The site on this target, an actinomycete MoaD/ThiS family protein, posed a problem of mixed chemistry. Exposed aromatic and aliphatic side chains lay beside small alanine and glycine residues and a proline-containing loop, with charged groups scattered among them. A binder, here a nanobody, had to cover the nonpolar surface while accommodating those charges. All structures and binding outcomes described here were computational predictions, and none came from an assay.

Target sequence: MDTTSVRVRYWAGAEAAAGVQTEDLDVSGANPVTVGHVRRAALAAHPTMGDVLARCSALADGRRLDDDAVVAEGVTVELLPPFAGG

Starting nanobody sequence: QVQLVESGGGLVQAGGSLRLSCAASGSISGFIDLGWYRQAPGKQREVVATSTSDGITYYADSVKGRFTISRDNDKNTVDLQMNNLKPEDTADYYCRALSLDEDDYITEYWGQGTQVTVSS

Here is the predicted structure of the unmutated complex.
């Protein structure tokens, strides 16, 4: 597997903090690529997002993903900050 | 199903204020987020301010301290108070709502937009 980037989409406050809605993040060196690698790559790209990013849920293909979950090739990871009750 | 209608745009001199309002055709209490976005000519649409269902607000750096988002669940509105306007605030302003379904898919609802022009 020669995957070097992952598409992410930021929602709500994460979008405000990142300054973009969608970008490709460099995850070179990860095999397999996990949500944790994607979250760290997002923080590296946007250092001021720390608190917002740490609290985001990661969603992909209609599922919530833990940080140790593998991100399949071609999957977009959606980052959504907490909203209500949770 | 949900319709969002913006109002309050217009022409204003730099340093002035405007209040934009977004009225929803149904209850806004079910949305996970409500926000205002803007798009200037030749630029990509960007977030201006958002408010979660818990009342947590976020602002773009360029508007912090000048703009205030507020929601009224009884009136089903979300407003944007814009103070100390600058020419770079000139844009079409759009209301946007987010919902999250049972399968964790995010759905966006957008209004038609309202034009704000800030003259120097």
């Amino acid at each position: 597997m020669d995957t070097t980037s992952v598409r992410v989409r930021y929602w709500a406050g994460a979008e405000a903090a990142a300054g973009v809605q969608t970008e490709d993040l460099d995850v070179s060196g990860a095999n397999p690529v996990t949500v944790g690698h994607v979250r760290r790559a997002a923080l590296a790209a946007h250092p001021t997002m720390g608190d917002v990013l740490a609290r985001c849920s990661a969603l992909a293909d209609g599922r919530r993903l833990d940080d140790d979950a593998v991100v399949a090739e071609g999957v977009t990871v959606e980052l959504l900050p907490p909203f209500a009750g949770g | 199903q949900v319709q969002l209608v913006e109002s309050g745009g217009g022409l204003v001199q730099a340093g002035g204020s405007l209040r934009l309002s977004c009225a929803a055709s149904g209850s806004i209490s079910g949305f996970i987020d409500l926000g205002w976005y803007r798009q200037a000519p030749g630029k990509q649409r960007e977030v201006v301010a958002t408010s979660t269902s818990d009342g947590i607000t976020y602002y773009a750096d360029s508007v912090k301290g000048r703009f205030t988002i507020s929601r009224d669940n009884d009136k089903n509105t979300v407003d944007l108070q814009m103070n100390n306007l600058k020419p770079e605030d000139t844009a079409d302003y759009y209301c946007r709502a987010l919902s999250l379904d049972e399968d964790d898919y995010i759905t966006e609802y957008w209004g038609q937009g309202t034009q704000v022009t800030v003259s120097s």

Residues were numbered sequentially along each chain, without an antibody numbering scheme. In the starting model, the binder's CDR1 lay against target Ala12, Leu80 and Phe83, and its framework met Glu15 and Ala16. CDR2 reached target Ala12, Gly13, Phe83 and Ala84, while CDR3 contacted Trp11, Phe83 and the stretch from Leu59 to Arg64. This nanobody was the first lead, and each design was built on and compared with the current lead.

For the CDR2 variant Thr50→Leu, predicted binding to the target deteriorated sharply. Thr50 had rested against target Ala12, whereas the leucine variant could not be placed reliably on the target. The longer side chain may have been too large for this close approach.

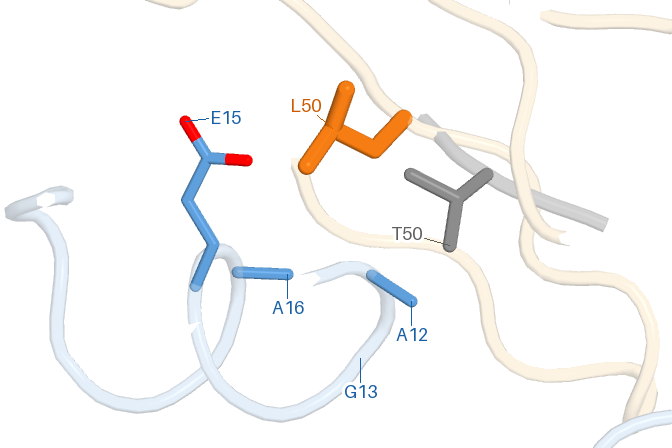
Binder Thr50→Leu near target Ala12, Gly13, Glu15 and Ala16, with the old side chain in gray, the new one in orange and target residues in blue. In every panel, a dashed line is a polar contact in that particular model; some don't hold up in repeat predictions, and the text doesn't count them.

Introduced into CDR3, Leu100→Thr was a large predicted setback for binding. Leu100 had lain against the ring of target Phe83, and no credible complex emerged with threonine. A shorter, more polar side chain would plausibly cover that ring less well.

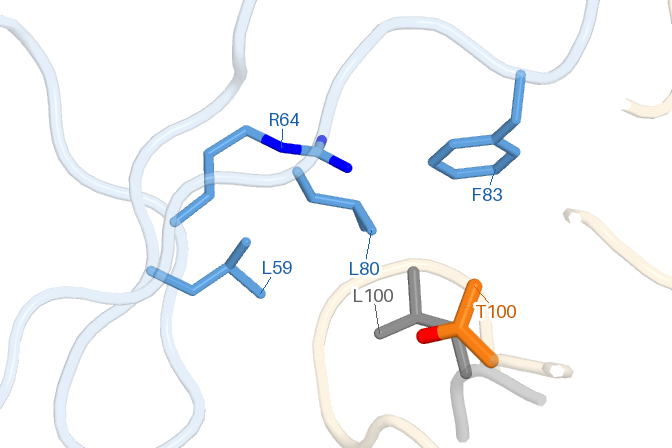
Binder Leu100→Thr with target Leu59, Arg64, Leu80 and Phe83.

For Arg96→Ser, at the base of CDR3, the prediction was a gain of affinity. The arginine had only grazed target Trp11, Ala12 and Glu15, and the serine made no persistent contact. Elsewhere, binder Tyr58 gained packing against target Val52 and Pro81, and binder Glu108 formed a salt bridge with target Arg9, while framework Tyr37 lost its hydrogen bond and packing with target Glu15. Removing a bulky, poorly engaged side chain apparently let the binder settle differently. This design became the current lead.

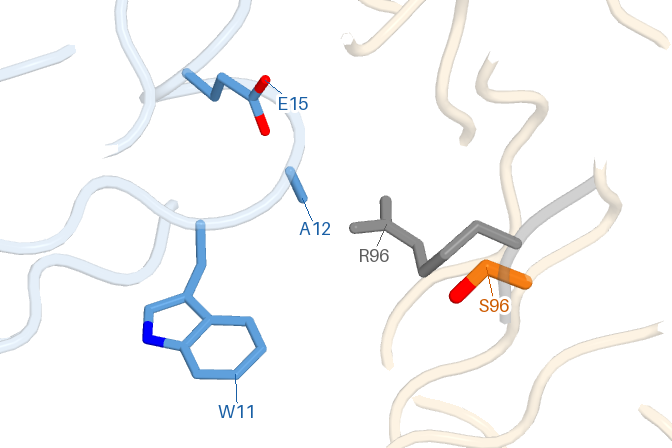
Binder Arg96→Ser with target Trp11, Ala12 and Glu15.

The predicted effect of Asp33→Glu in CDR1 together with Leu100→Ile in CDR3 was that binding became much weaker. The original residues had contacted target Ala12 and Phe83, respectively, and the variant had no dependable binding mode. Both substitutions preserved chemical class, suggesting that length or branching mattered, but their effects could not be separated.

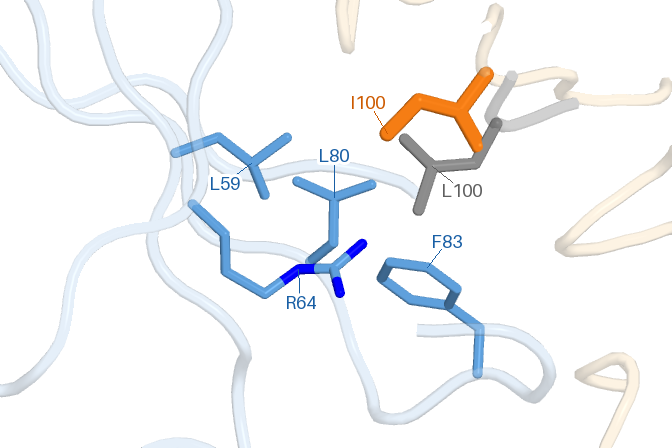
Binder Leu100→Ile with target Leu59, Arg64, Leu80 and Phe83.

With Tyr58→Thr in CDR2, modelled binding deteriorated greatly. The tyrosine had spanned target Gly13, Val52 and Pro81, whereas threonine reached only Gly13 and Ala16. Binder Ile106 also lost its contact with target Leu59. The aromatic ring seemed to provide the reach needed to bridge the target's helical residues and its proline loop.

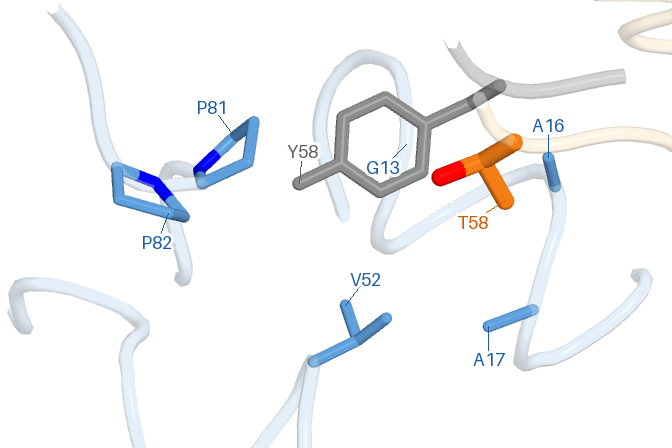
Binder Tyr58→Thr with target Gly13, Ala16, Val52, Pro81 and Pro82.

In CDR3, Asp104→Ala was predicted to be an essentially neutral change. The aspartate had packed against target Arg64 and formed a salt bridge with it, while alanine touched Arg63 instead. The ion pair therefore appeared to contribute little net benefit, as is common where water competes for charged groups. The lead kept Asp104.

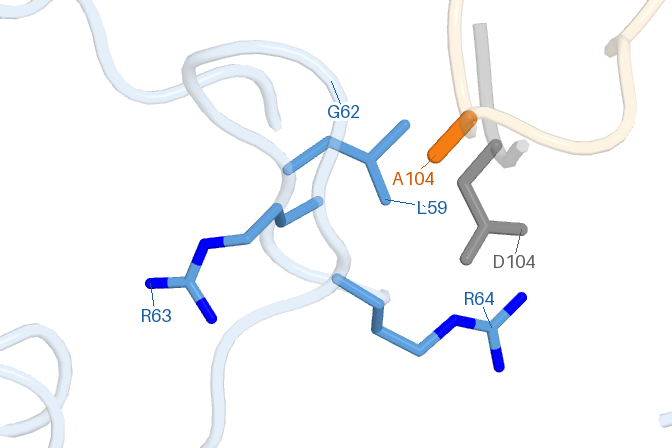
Binder Asp104→Ala with target Leu59, Gly62, Arg63 and Arg64.

For Thr52→Phe in CDR2, the computed outcome was a large loss of affinity. In the current lead, Thr52 made only a glancing contact with target Pro82, and with phenylalanine the complex was no longer well defined. That light contact probably did not signify room for an aromatic ring.

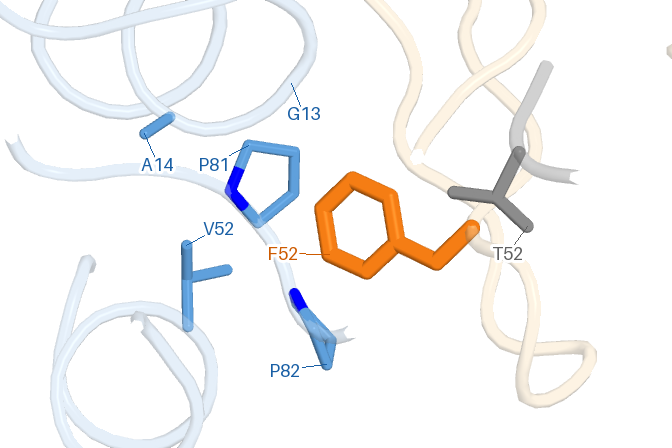
Binder Thr52→Phe with target Gly13, Ala14, Val52, Pro81 and Pro82.

Combining Leu100→Phe and Asp104→Tyr in CDR3 was expected to make binding far weaker. The substitutions replaced the leucine on target Phe83 and the aspartate paired with target Arg64, and no convincing complex was obtained. Crowding by either new ring was possible, but this design alone could not distinguish between them.

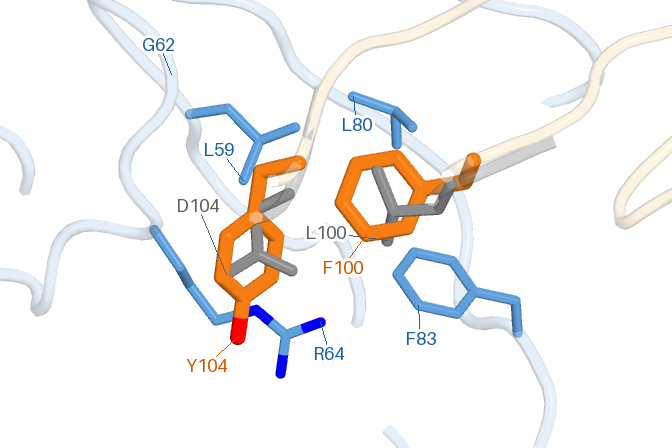
Binder Leu100→Phe and Asp104→Tyr with target Leu59, Gly62, Arg64, Leu80 and Phe83.

For the CDR2 variant Asp54→Thr, predicted binding deteriorated. Threonine packed against target Ala84, which the aspartate only brushed in the current lead, and binder Thr50 gained a hydrogen bond to the backbone of target Gly13. However, binder Ile106 lost its contact with target Leu59. The local gains may have come at the expense of CDR3 packing, although the contacts did not settle the cause.

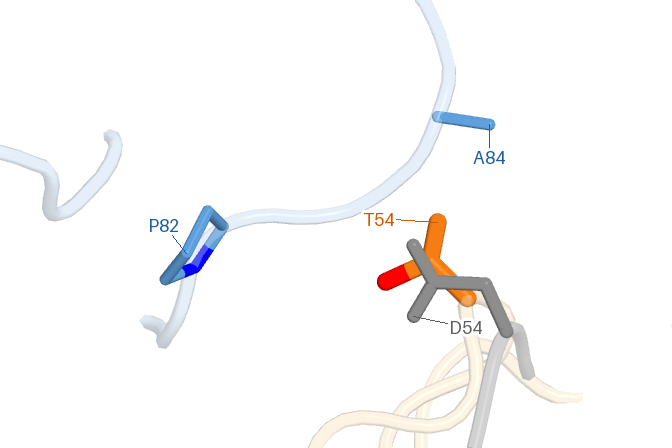
Binder Asp54→Thr with target Pro82 and Ala84.

Introduced together, Ile56→Arg in CDR2 and Asp104→Tyr in CDR3 were a predicted improvement for binding. Tyr104 gave up the salt bridge but spread across target Leu59, Gly62, Arg63 and Arg64, and binder Asp54 came to rest against target Phe83. Ile56 had made no lasting contact, whereas Arg56 approached target Arg55, a normally unfavorable pairing of like charges. The broader tyrosine packing was a plausible source of the gain, but neither substitution was tested alone. Its tolerance here also pointed to Phe100 as the likelier difficulty in the earlier aromatic pair. Both substitutions were carried into the new lead.

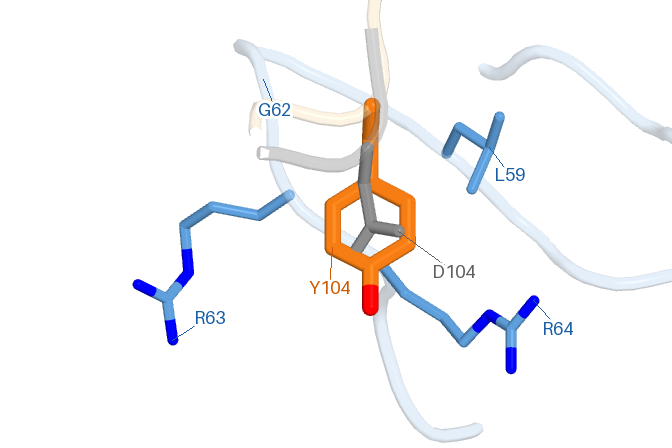
Binder Asp104→Tyr with target Leu59, Gly62, Arg63 and Arg64.

The prediction for Ser53→Lys in CDR2 was a loss of affinity. Ser53 had formed a hydrogen bond with the backbone of target Ala84, while lysine found no stable partner. The contact between binder Asp54 and target Phe83 also disappeared. The lysine thus seemed to loosen the hold on this loop without offering anything in return.

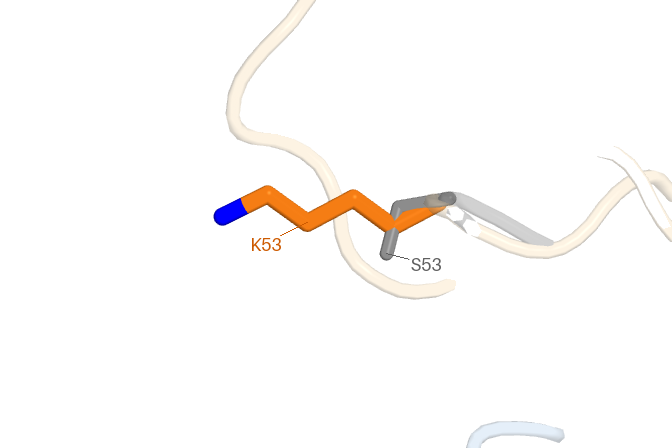
Binder Ser53→Lys, with the earlier binder superimposed on the new pose and no target residue near enough to be drawn.

The computed effect of Thr50→Tyr with Tyr58→Leu, both in CDR2, was that binding became much weaker. Thr50 had contacted target Ala12, and Tyr58 had covered Gly13, Val52 and Pro81, but the variant could not be positioned with confidence. Enlarging residue 50 and removing the ring at 58 had each been unfavorable before, so either could have been responsible.

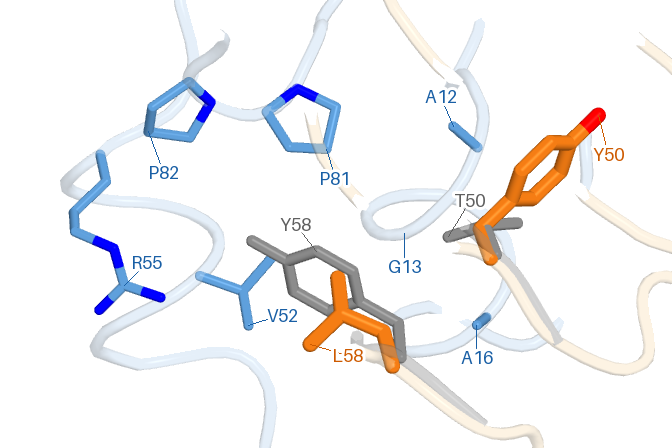
Binder Thr50→Tyr and Tyr58→Leu, superimposed on the earlier design's pose, with target Ala12, Gly13, Val52 and Pro81.

For the CDR3 variant Tyr105→Glu, modelled binding persisted about unchanged. The tyrosine had lain against target Gly62, and glutamate made no sustained contact. Exchanging a ring for a charge with so little effect suggested a peripheral position. Tyr105 was retained.

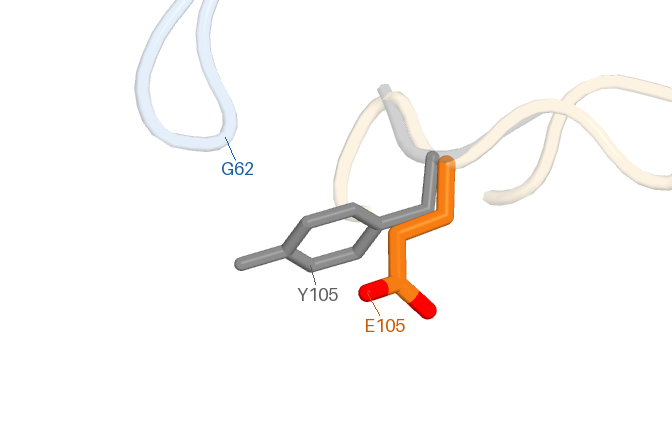
Binder Tyr105→Glu with target Gly62.

Introduced into CDR2, Ser53→Met was a roughly neutral change for predicted binding. The hydrogen bond to the backbone of target Ala84 gave way to packing against Phe83. A flexible nonpolar side chain on that ring may have offset the lost polar contact, which lysine had not done. The lead was unchanged.

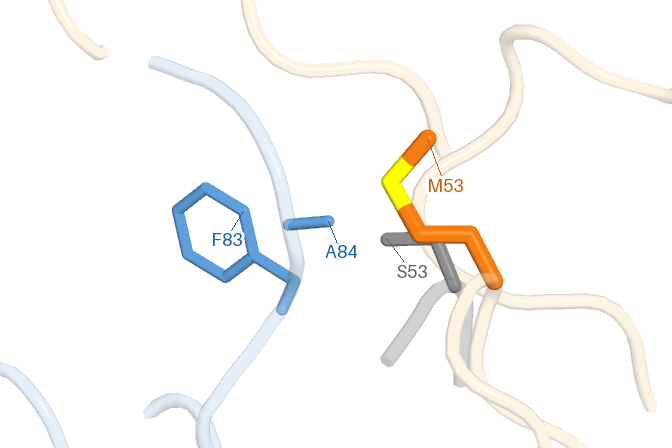
Binder Ser53→Met with target Phe83 and Ala84.

Thr50→Leu was examined again, now in the lead carrying Arg56, Ser96 and Tyr104, and the predicted outcome was a large loss of affinity. Threonine had still been seated on target Ala12, and leucine again left the binding mode unresolved. The recurrence in a different background supported a local constraint, most plausibly on size.

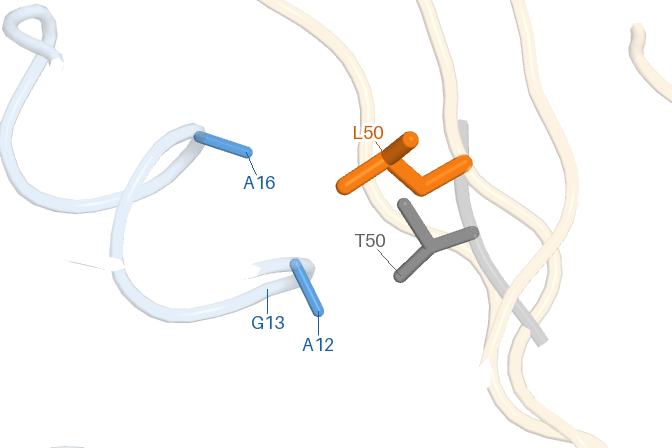
Binder Thr50→Leu with target Ala12, Gly13 and Ala16.

Pairing Asp33→Lys in CDR1 with Leu100→His in CDR3 was expected to weaken binding greatly. The variant reversed the charge next to target Ala12 and put a polar ring in place of the leucine on target Phe83, and it yielded no reliable complex. Every design that replaced Leu100 had fared similarly, although only the threonine variant isolated that position. The role of Asp33 remained unresolved.

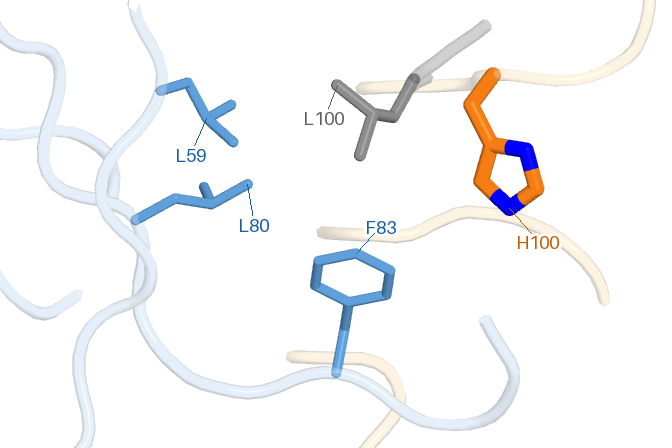
Binder Leu100→His, superimposed on the earlier design's pose, with target Leu59, Leu80 and Phe83.

With Ser53→Arg in CDR2, computed binding deteriorated. Arginine formed a hydrogen bond to the backbone of target Phe83 in place of the serine's bond to Ala84, an exchange that did not by itself explain the loss. Because lysine was also unfavorable and methionine was tolerated, positive charge seemed a likelier cause than length.

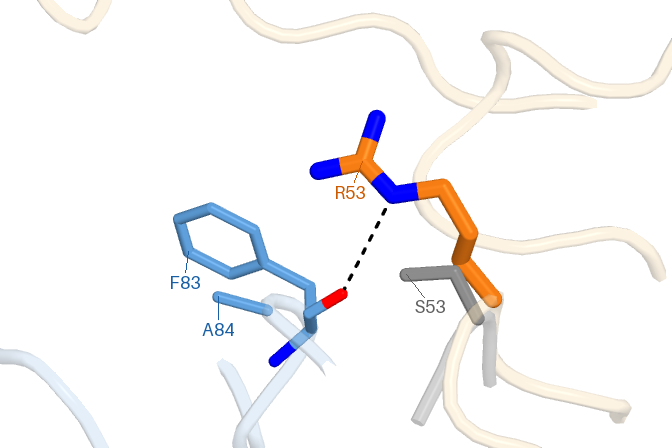
Binder Ser53→Arg with target Phe83 and Ala84.

In the same loop, Thr52→Ser was a large predicted improvement for binding. Where threonine had merely skimmed target Pro82, serine formed a hydrogen bond to its backbone. Removing the methyl group presumably let the hydroxyl approach the proline carbonyl, consistent with the tight space inferred from phenylalanine. This design became the current lead.

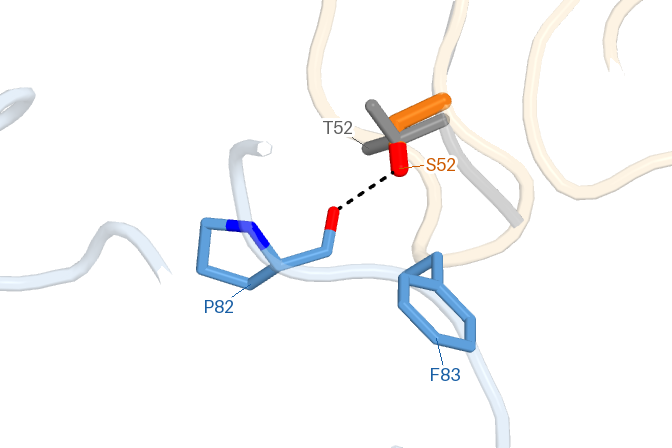
Binder Thr52→Ser with target Pro82 and Phe83.

For Ile106→Pro with Glu108→Phe in CDR3, the computed outcome was a large loss of affinity. Proline kept the isoleucine's contacts with target Trp11 and Leu80 but not Leu59, which binder Leu100 now touched. Phenylalanine still packed on target Trp11 but could not preserve the salt bridge to Arg9. Farther away, binder Ile32 lost contact with target Leu80, and the hydrogen bonds from binder Val47 to target Glu15 and from binder Ser52 to target Pro82 disappeared. These scattered losses suggested that the whole binder had shifted, though neither substitution could be singled out.

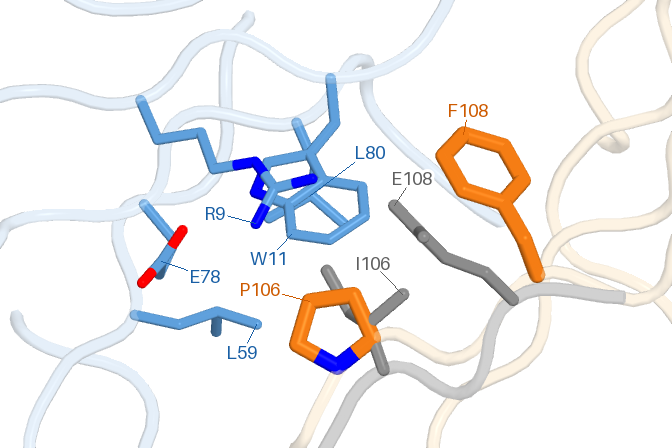
Binder Ile106→Pro and Glu108→Phe with target Arg9, Trp11, Leu59, Glu78 and Leu80.

The best design overall carried Thr52→Ser, Ile56→Arg, Arg96→Ser and Asp104→Tyr. It was predicted to bind far better than the starting nanobody, and its interface was modelled with confidence.

Final nanobody sequence: QVQLVESGGGLVQAGGSLRLSCAASGSISGFIDLGWYRQAPGKQREVVATSSSDGRTYYADSVKGRFTISRDNDKNTVDLQMNNLKPEDTADYYCSALSLDEDYYITEYWGQGTQVTVSS

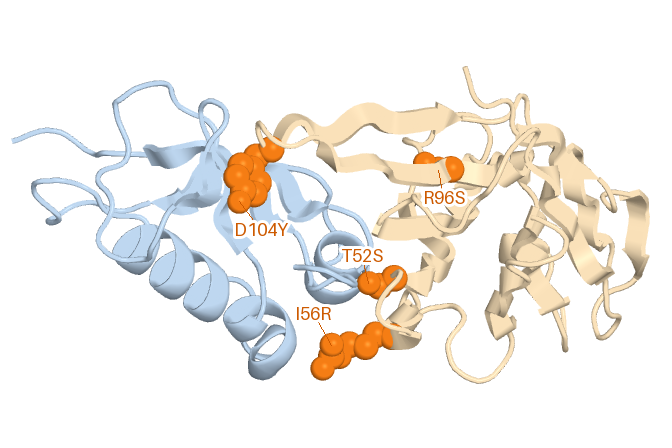
The final complex, with the target in pale blue, the binder in pale orange and the side chains that differ from the start as orange spheres.

Overall, the predictions favored a binder that covered the target's nonpolar residues with closely fitted side chains. Leu100 and Ile32 met target Phe83, Ile106 spanned target Trp11, Leu59 and Leu80, and Leu98 added packing on Trp11. An aromatic residue at binder position 58 bridged target Gly13, Val52 and Pro81. At the margins, the favored design placed Glu108 against target Arg9 and Tyr104 across the Leu59 to Arg64 stretch, although the individual contributions of these residues and of Arg56 were not established. The salt bridge to target Arg64 and the ring at binder position 105 appeared dispensable.

Where the binder approached the target closely, the predictions favored small side chains: threonine at 50 against target Ala12, serine at 52 to bond with the backbone of target Pro82, and serine rather than arginine at 96. Binder position 53 accepted serine or methionine, and aspartate was preferred to threonine at 54. The changes to avoid, on these predictions, were added bulk at 50 or 52, positive charge at 53, loss of the ring at 58, replacement of Leu100, and the combination of proline at 106 with phenylalanine at 108.